# An antibody Fv against a bacterial cold shock domain protein

The starting design is an antibody Fv that sits across a bacterial cold shock domain-containing protein, with VH on its strands and an adjoining loop, and VL mostly along another loop.

Target sequence: MQNGTVTDFDADRGWGTIRDDVKMHEYFFHCTAIADGSRFIEVGAPCTFVLAPGHGGRFEATDVNSRVAR

Starting design: VH: QVQLVQSGAEVKKPGSSVKVSCKASGYTFTDYPIEWVRQAPGQGLEWMGIIYPGYGIPDYNQRFKGRVTITADESTSTAYMELSSLRSEDTAVYYCARNTVPGTQADSLWGQGTLVTVSS VL: DIVMTQTPLSLSVTPGQPASISCRSSQSVVSSQGRTFLHWYLQKPGQSPQLLIYEASNRFSGVPDRFSGSGSGTDFTLKISRVEAEDVGVYYCMQALKISVTFGQGTKLEIK

Predicted complex (target, then binder):
């Protein structure tokens, strides 16, 4: 489980990118991988995610959870 | 002009399958999701599922428990909904829709509907 | 699933009089960033549904200003200030916060 920040989201195509907070590397995700069943996530949202094999053999962010405000 | 045109009405026997097509024109097919909604006679609207054609993976209403398969063909700009193991209660008008209300700008586009009648 | 409950399920209205339709969701349809994913559709007799109001209160392009939407959280209202004959049909609220979309049962509006 990694911590990241949503850097882009296209609500029409349902895809976006999450940047790992430490390594600054970006990973693709699709909204179908958002854990609470939401269709959307806001750019800039802090999140946790898990990397898994995805399309084209590249890793994607899965189990994407927006962190609850404290 | 932007439109969704569906295949024609069908009459089916219980236990068979139906596949309804939804051809998109006037816009970039892979830029928007296609949703499927049905309406039984005298009943309300029931969401069946969605596909994001650019991603290629659908998501479904669990009430259909694997009886529904939604696909998209980029080369023909056509989405399909297949419902298997048909029952009389599956008699309904089936719509495809492109609703982009949370997207870049609110828009709503519905196909004309396809009547599927399941009777013995 | 988020359950959407409409009241009333049927309305009979004299032309020129107001109409009001309530929609209640079983849980909030507002995102963590404050956007409301509650929409209203009208299905006129023999037609496909058409969008009236999006995000609780915004009129869709071409919708007359006699239609207005309000509410927040779990309680929403569609109002028609002066009902006209062309307004007959079934009105649905819909949530699209979750990928699994749900509709209210519908409210049939008739002219008496």
């Amino acid at each position: 489980m990694q911590n990241g920040t949503v850097t882009d989201f296209d609500a029409d195509r349902g895809w976006g990118t999450i940047r790992d907070d430490v390594k600054m590397h970006e990973y693709f995700f699709h909204c179908t991988a958002i854990a609470d069943g939401s269709r959307f996530i806001e750019v800039g949202a802090p999140c946790t995610f898990v990397l898994a094999p995805g399309h084209g053999g590249r890793f994607e962010a899965t189990d994407v959870n927006s962190r609850v405000a404290r | 002009q932007v439109q969704l045109v569906q295949s024609g009405a069908e009459v089916k026997k219980p236990g068979s399958s139906v596949k309804v097509s939804c051809k998109a024109s006037g816009y970039t097919f892979t830029d928007y999701p296609i949703e499927w909604v049905r309406q039984a006679p005298g009943q309300g609207l029931e969401w069946m599922g969605i596909i994001y054609p650019g991603y290629g993976i659908p998501d479904y209403n669990q009430r259909f428990k694997g009886r529904v398969t939604i696909t998209a063909d980029e080369s023909t700009s056509t989405a399909y909904m297949e419902l298997s193991s048909l029952r009389s209660e599956d008699t309904a008008v089936y719509y495809c829709a492109r609703n982009t209300v949370p997207g870049t700008q609110a828009d709503s586009l519905w196909g004309q509907g396809t009547l599927v009648t399941v009777s013995s | 699933d988020i359950v959407m409950t409409q009241t009333p399920l049927s309305l009979s209205v004299t032309p020129g009089q107001p109409a009001s339709i309530s929609c209640r969701s079983s849980q909030s349809v507002v995102s963590s960033q404050g956007r409301t994913f509650l929409h209203w559709y009208l299905q006129k007799p023999g037609q496909s549904p058409q969008l009236l109001i999006y995000e609780a209160s915004n009129r869709f392009s071409g919708v007359p200003d006699r239609f207005s939407g309000s509410g927040s959280g779990t309680d929403f209202t569609l109002k028609i200030s002066r009902v006209e004959a062309e307004d007959v049909g079934v009105y649905y609220c819909m949530q699209a916060l979750k990928i699994s979309v749900t509709f209210g049962q519908g409210t049939k509006l008739e002219i008496k």

All structures here, and all judgments of whether an edit strengthens, weakens or preserves binding, are computed rather than measured. Numbering is sequential along each chain. Binder residues carry VH or VL, and unprefixed residues are the target's.

CDR-H2 covers the patch around Phe28 and His30, while CDR-H1 forms salt bridges with Arg13 and Arg39. CDR-L3 pairs its backbone with Gly37 and Arg39, and CDR-L1 rests on Phe40 and Glu42.

## The His30 patch and the Arg39 loop

The first variant is VH Y52F + VL K98H. The tyrosine lies against Arg13, Gly14, His30 and Cys31, and the lysine forms a salt bridge with Asp36. With these edits, predicted binding appears greatly diminished. No reliable pose emerges, so contacts cannot tell us which edit is responsible.

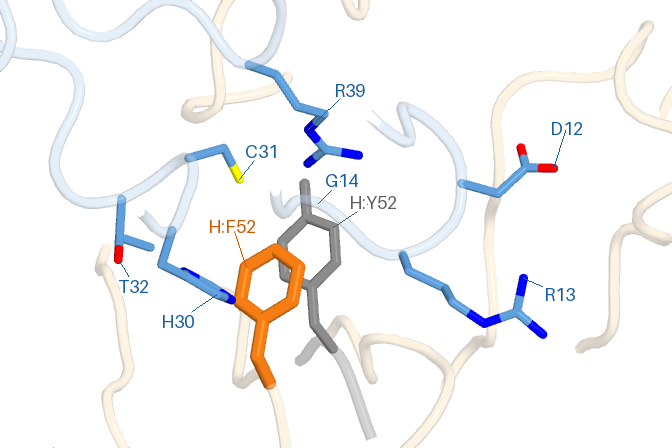
VH Y52F beside Arg13, His30 and Cys31, with the old side chain gray, the new one orange and target residues blue. The close-ups each come from a single predicted structure, whose polar contacts are dashed; a bond that most other predictions lack is treated as absent in the text.

VH E35Y + VH Y52L replaces the same tyrosine and the glutamate that pairs with Arg39. In this variant, modelled recognition is far poorer than in the running best, still the starting design. The Fv finds no convincing placement, perhaps because it loses a charge pair and an aromatic contact together.

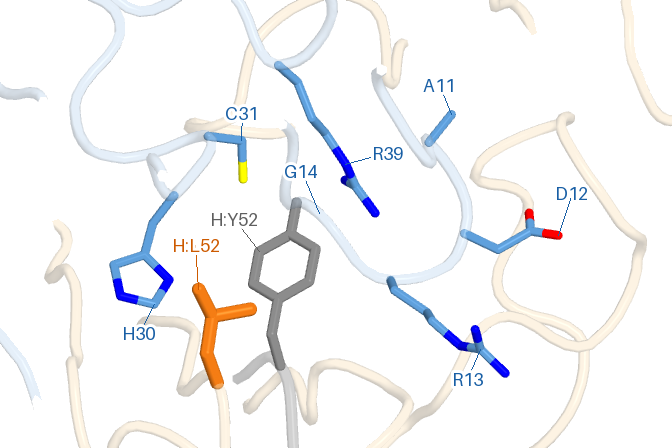
VH Y52L among Arg13, Gly14, His30 and Cys31.

VH Y52F + VL L97G again removes the hydroxyl near His30, along with a leucine whose backbone bonds to Arg39. The predicted effect is neutral. Phenylalanine keeps the tyrosine's contacts and glycine keeps the backbone bond. The hydroxyl looks dispensable, which turns suspicion for the earlier loss toward VL K98H.

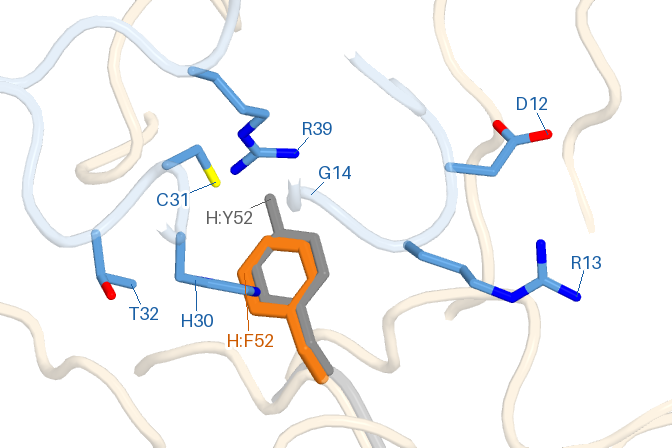
VH Y52F with Arg13, Gly14, His30 and Cys31.

VH T30S + VH P33N + VH T100I + VH T104S changes residues that only graze Asp12 or Arg13. If tested, it is expected to come out level with the running best. VH Asn33 hydrogen-bonds to His30 and the Arg13 backbone, and VH Ser104 to Asp12. However, VH Tyr52 trades much of its packing for Trp15, possibly cancelling those gains.

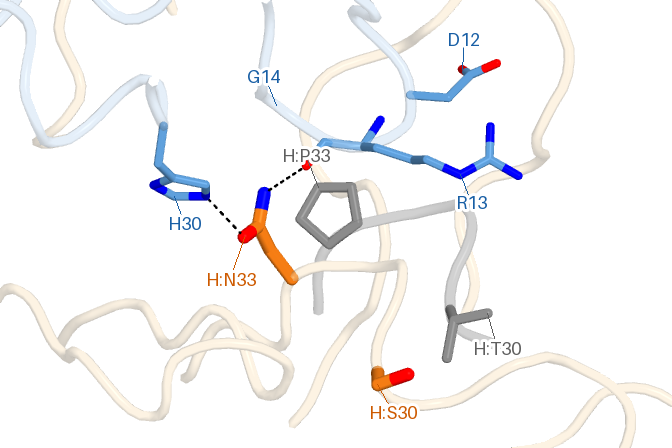
VH P33N + VH T30S near Asp12, Arg13 and His30.

VH Y52H + VH Y55F alters both tyrosines flanking His30. VH Tyr55 also contacts Phe28 and His55 and hydrogen-bonds to Glu60. Following these edits, the modelled complex is less stable. The histidine bonds to the Arg13 backbone and the phenylalanine reaches Trp15, but the pose shifts, and the smaller ring's loss of Gly14 and Cys31 may be costly.

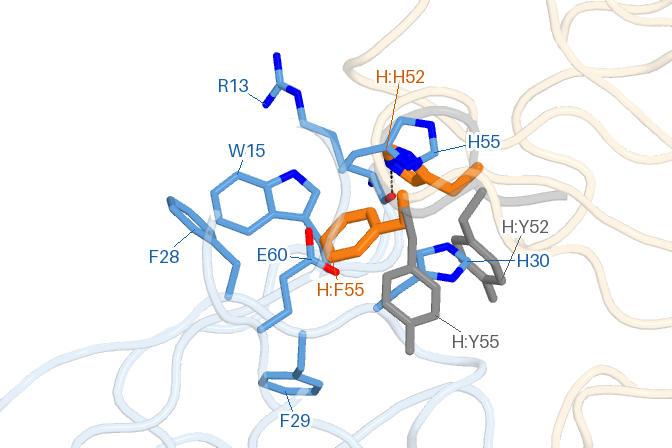
VH Y55F + VH Y52H near Trp15, Phe28 and His30, with the old binder laid onto the new pose.

VH Y52N + VL A96Q replaces the ring on His30 and an alanine at the edge of Arg39. Predicted binding under these edits is impaired. Asparagine hydrogen-bonds to His30 and the Arg13 backbone, and glutamine leans on Arg39. Again the pose shifts, suggesting that polar bonds substitute poorly for the ring's broad surface.

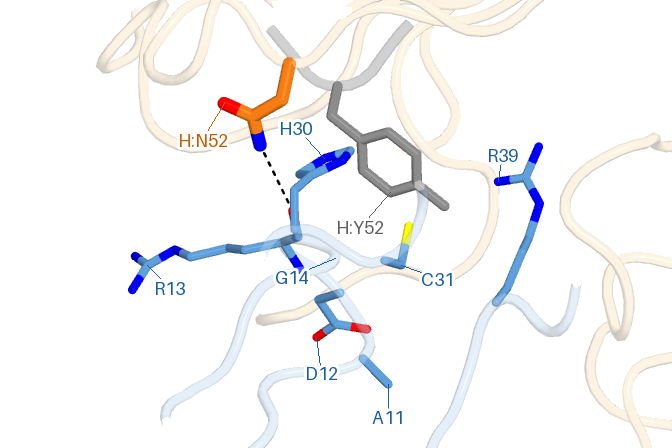
VH Y52N beside Arg13, Gly14 and His30.

VH Y52S + VH Y55R + VH T100V + VH G103N changes the tyrosines around His30 and CDR-H3 residues that skim Asp12. In their presence, computed binding appears sharply diminished, with no dependable pose. Removing both rings is a plausible cause, though no edit is isolated.

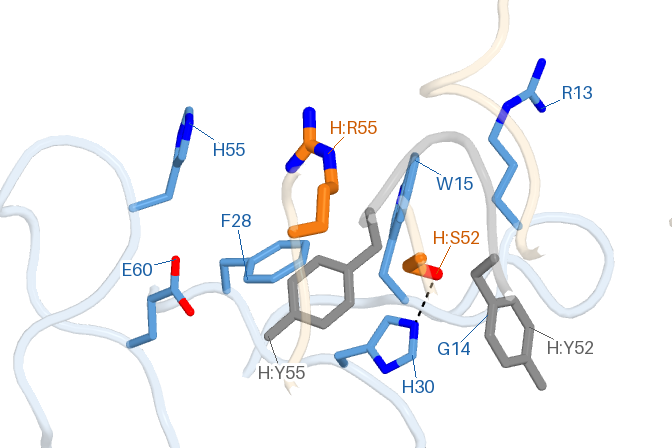
VH Y55R + VH Y52S with Trp15, Phe28, His30 and Glu60.

VH P102L + VL L97F replaces a proline brushing Ala11 and Phe40, and the leucine backbone-paired with Arg39. Predicted recognition about equals that of the running best. VH Leu102 stays peripheral and VL Phe97 keeps the backbone bond, which apparently accepts very different side chains.

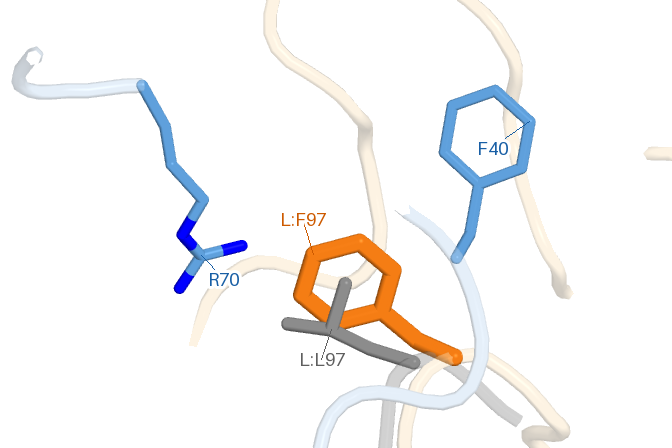
VL L97F near Phe40 and Arg70.

VH Y52D + VL I99D puts carboxylates in place of the ring on His30 and an isoleucine lying against Thr32 and Arg39. The computed effect is strongly unfavorable. There is no trustworthy pose to inspect, but burying charges at these packing sites would probably carry a heavy desolvation cost.

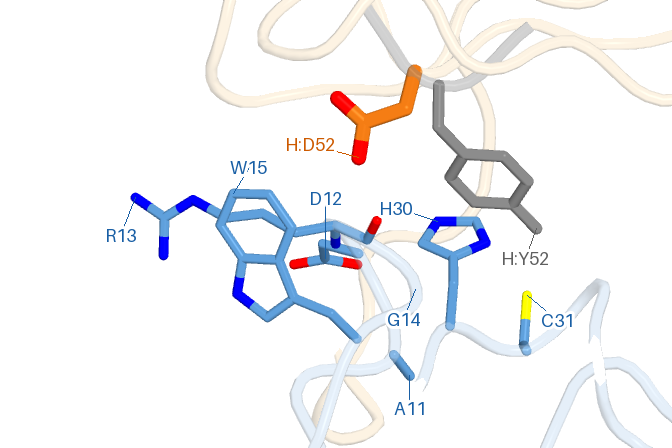
VH Y52D near Arg13, His30 and Cys31, with the variant laid onto the earlier design's pose.

VH G54A + VL K98L changes a glycine just within reach of Trp15 and the lysine paired with Asp36. We would expect it to test level with the running best. The new methyl meets Trp15, and leucine settles on Gly37 while keeping a backbone bond to Arg39. Either the salt bridge matters little or the new packing compensates.

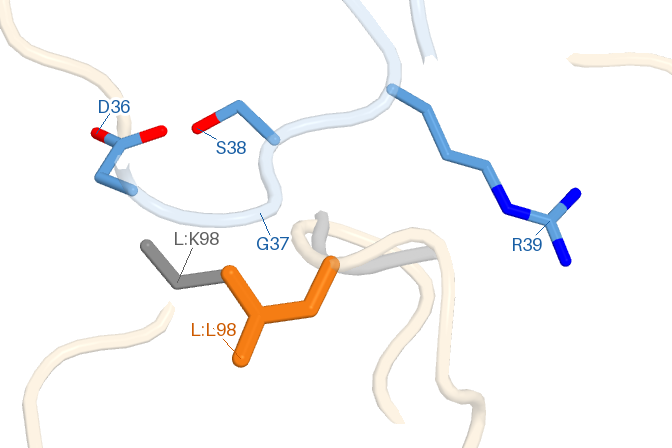
VL K98L alongside Asp36, Gly37, Ser38 and Arg39.

VL L97Y + VL K98H edits neighbours whose backbones hold Arg39. Following this change, the complex is predicted to be far less stable, and its pose is uncertain. VL K98H has now appeared in two large losses while leucine was tolerated, so histidine itself may fit badly here.

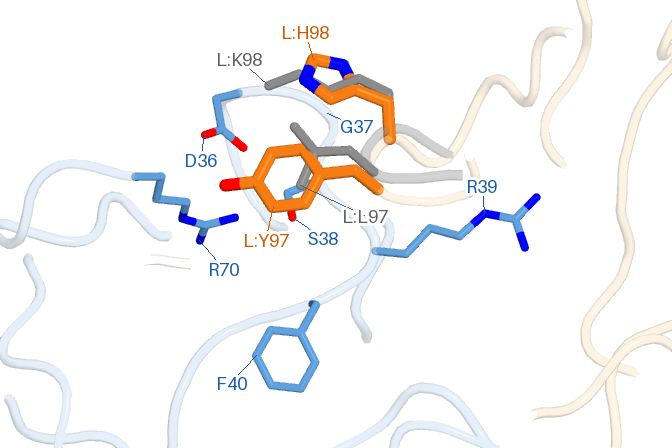
VL K98H + VL L97Y with Asp36, Arg39 and Arg70.

## From Arg13 across to Trp15

VH D31Y + VH E35Q + VL Q33H + VL L97V replaces the acids paired with Arg13 and Arg39, a glutamine against Glu42, and the leucine backbone-bonded to Arg39. Predicted binding is preserved, and the starting design remains the running best. VH Tyr31 hydrogen-bonds to Arg13, VL His33 to Glu42 and VH Gln105 to Arg39, which may offset the lost salt bridges.

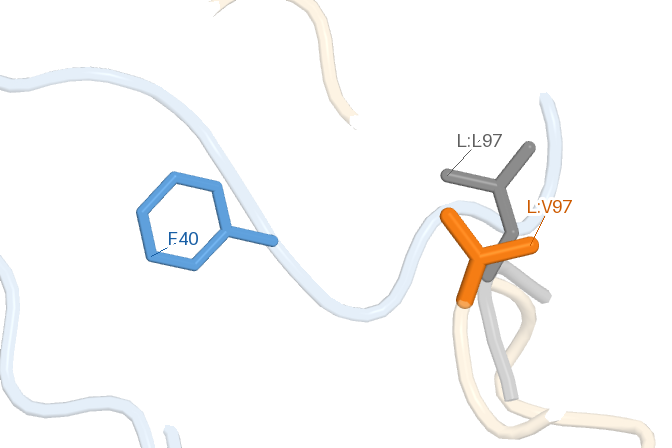
VL L97V beside Phe40.

VH Y52W + VH Y55L enlarges the ring against Arg13, His30 and Cys31 and removes the one contacting Phe28 and Glu60. With these edits, modelled binding appears enhanced, and the variant becomes the running best. Tryptophan extends to Thr32, leucine nestles against Trp15 and Phe28, and VH Ile57 gains His30. A broad ring and a compact hydrophobic neighbour seem to fit this patch better, though their contributions cannot be separated.

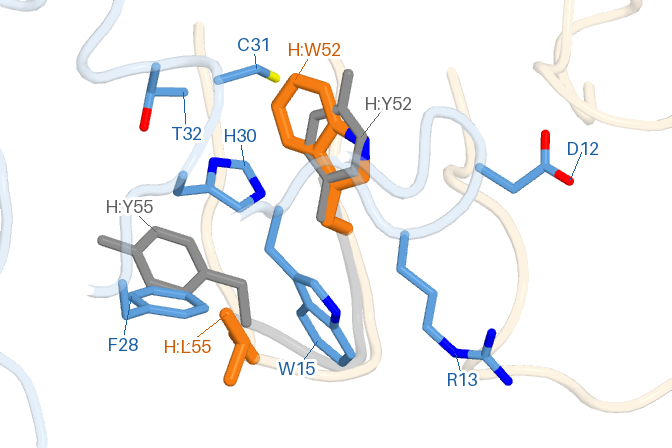
VH Y52W + VH Y55L among Trp15, Phe28, His30 and Thr32.

On that background, VH D31A + VL L97S removes the salt bridge to Arg13 and shortens the leucine paired with the Arg39 backbone. The predicted effect is neutral, so neither edit is kept. Alanine makes only glancing contact and serine retains the backbone bond. This salt bridge again looks expendable.

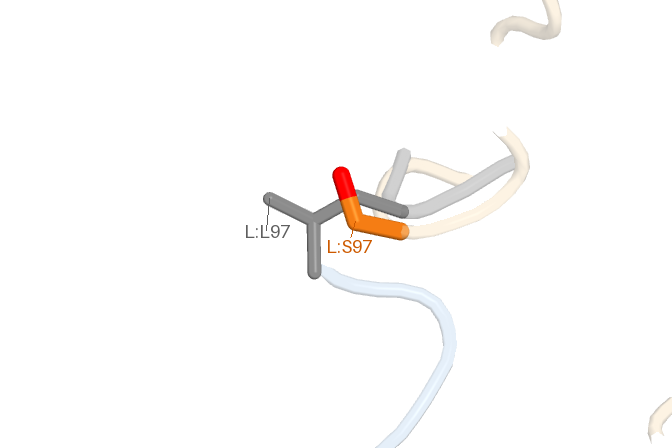
VL L97S, with no target residue close enough to be drawn.

## The VL rim and the CDR-H2 contacts

VH G103Q + VL L97F changes a glycine skirting Ala11 and Asp12, plus the same leucine by Arg39. By prediction, it should come out level with the running best, which stands. Glutamine rests on Ala11 and phenylalanine keeps the backbone bond, so extra contact at this edge seems to add little.

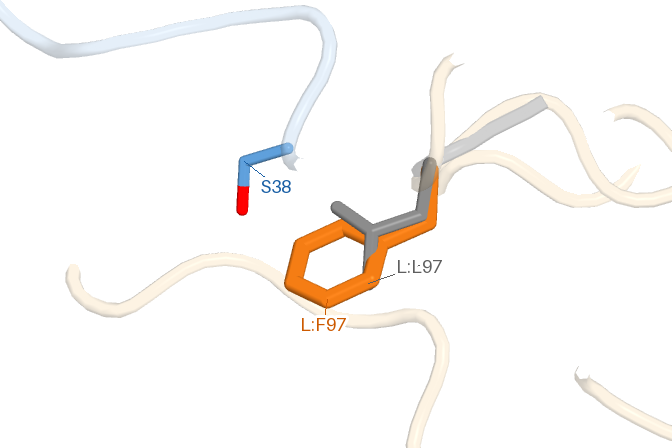
VL L97F near Ser38.

VH G54A + VL S32P alters residues with no persistent target contact in the running best. Following these edits, the modelled complex is more stable, and both are carried forward. Alanine meets Trp15, and the proline backbone hydrogen-bonds to Arg70. Proline may also stiffen CDR-L1. VH G54A brought no net gain in different company earlier, so credit remains uncertain.

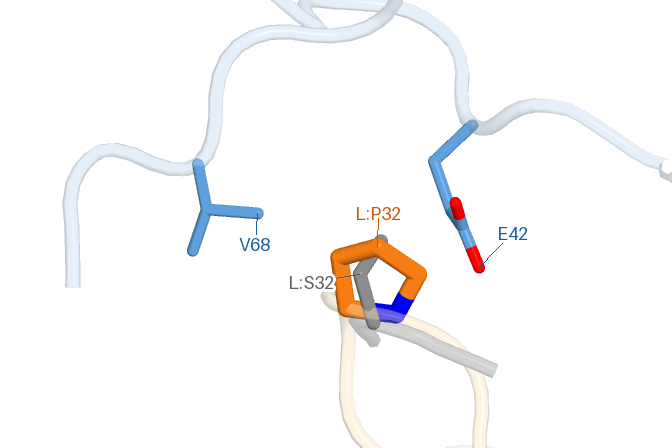
VL S32P beside Glu42 and Val68.

VH P33A + VL Q33K + VL A96S + VL L97F changes, respectively, a light contact with Asp12, packing against Glu42, a light contact with Arg39 and the backbone partner of Arg39. Predicted binding under these edits is improved, and all join the running best. VL Lys33 adds hydrogen bonds to Glu42 and the Val43 backbone, VL Phe97 lies against Arg70, and the small residues stay marginal. The wider VL contact probably helps, although earlier variants containing VL L97F were neutral.

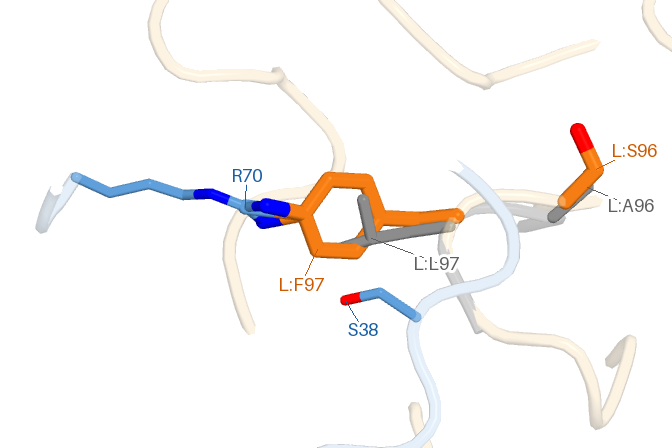
VL L97F + VL A96S near Ser38 and Arg70.

VH W52F + VH L55A shrinks the tryptophan spanning Arg13, His30 and Thr32 and the leucine on Trp15, Phe28 and His55. In this variant, predicted recognition is far poorer than in the running best. Phenylalanine loses Arg13, alanine leaves Trp15 and Phe28, and VH Ala54 also parts from Trp15. Since VH Phe52 was tolerated earlier, lost bulk at VH 55 may be the larger problem.

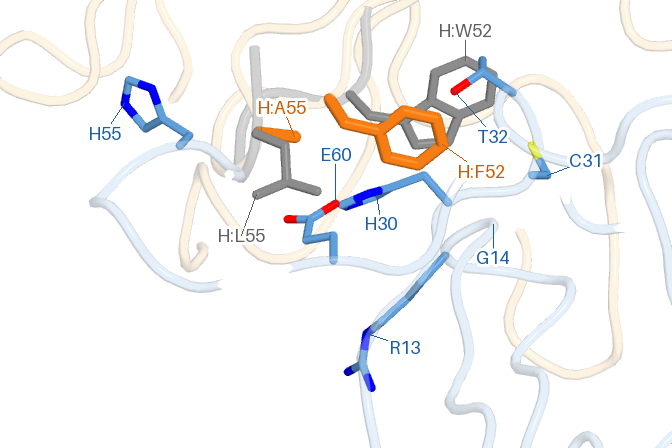
VH W52F + VH L55A near Arg13, His30 and His55, with the old binder laid onto the new pose.

## The whole interface

The best design overall carries VH P33A + VH Y52W + VH G54A + VH Y55L and VL S32P + VL Q33K + VL A96S + VL L97F. It is predicted to bind far better than the start, with a confidently modelled interface.

Final design: VH: QVQLVQSGAEVKKPGSSVKVSCKASGYTFTDYAIEWVRQAPGQGLEWMGIIWPALGIPDYNQRFKGRVTITADESTSTAYMELSSLRSEDTAVYYCARNTVPGTQADSLWGQGTLVTVSS VL: DIVMTQTPLSLSVTPGQPASISCRSSQSVVSPKGRTFLHWYLQKPGQSPQLLIYEASNRFSGVPDRFSGSGSGTDFTLKISRVEAEDVGVYYCMQSFKISVTFGQGTKLEIK

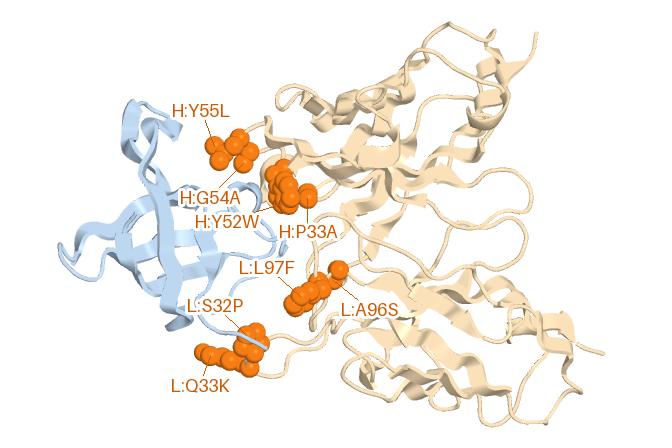
The final complex, with the target pale blue, the binder pale orange and side chains that differ from the start as orange spheres.

The predictions favor a well-filled CDR-H2 patch: a large aromatic at VH 52, tryptophan in the best design, over His30 and Cys31, with alanine at VH 54 against Trp15 and a substantial hydrophobic residue at VH 55 against Trp15 and Phe28.

They also favor keeping the backbone of VL 97 to 99 bonded to Gly37 and Arg39, with isoleucine at VL 99. VL 97 accepts many side chains, and phenylalanine there, together with VL Pro32 and VL Lys33, extends the rim over Glu42, Val68 and Arg70. Individual salt bridges appear replaceable.

The edits to avoid, all judged in combinations, are small or non-aromatic residues or histidine at VH 52, alanine at VH 55, histidine at VL 98, and possibly charges at the packing positions VH 55 and VL 99.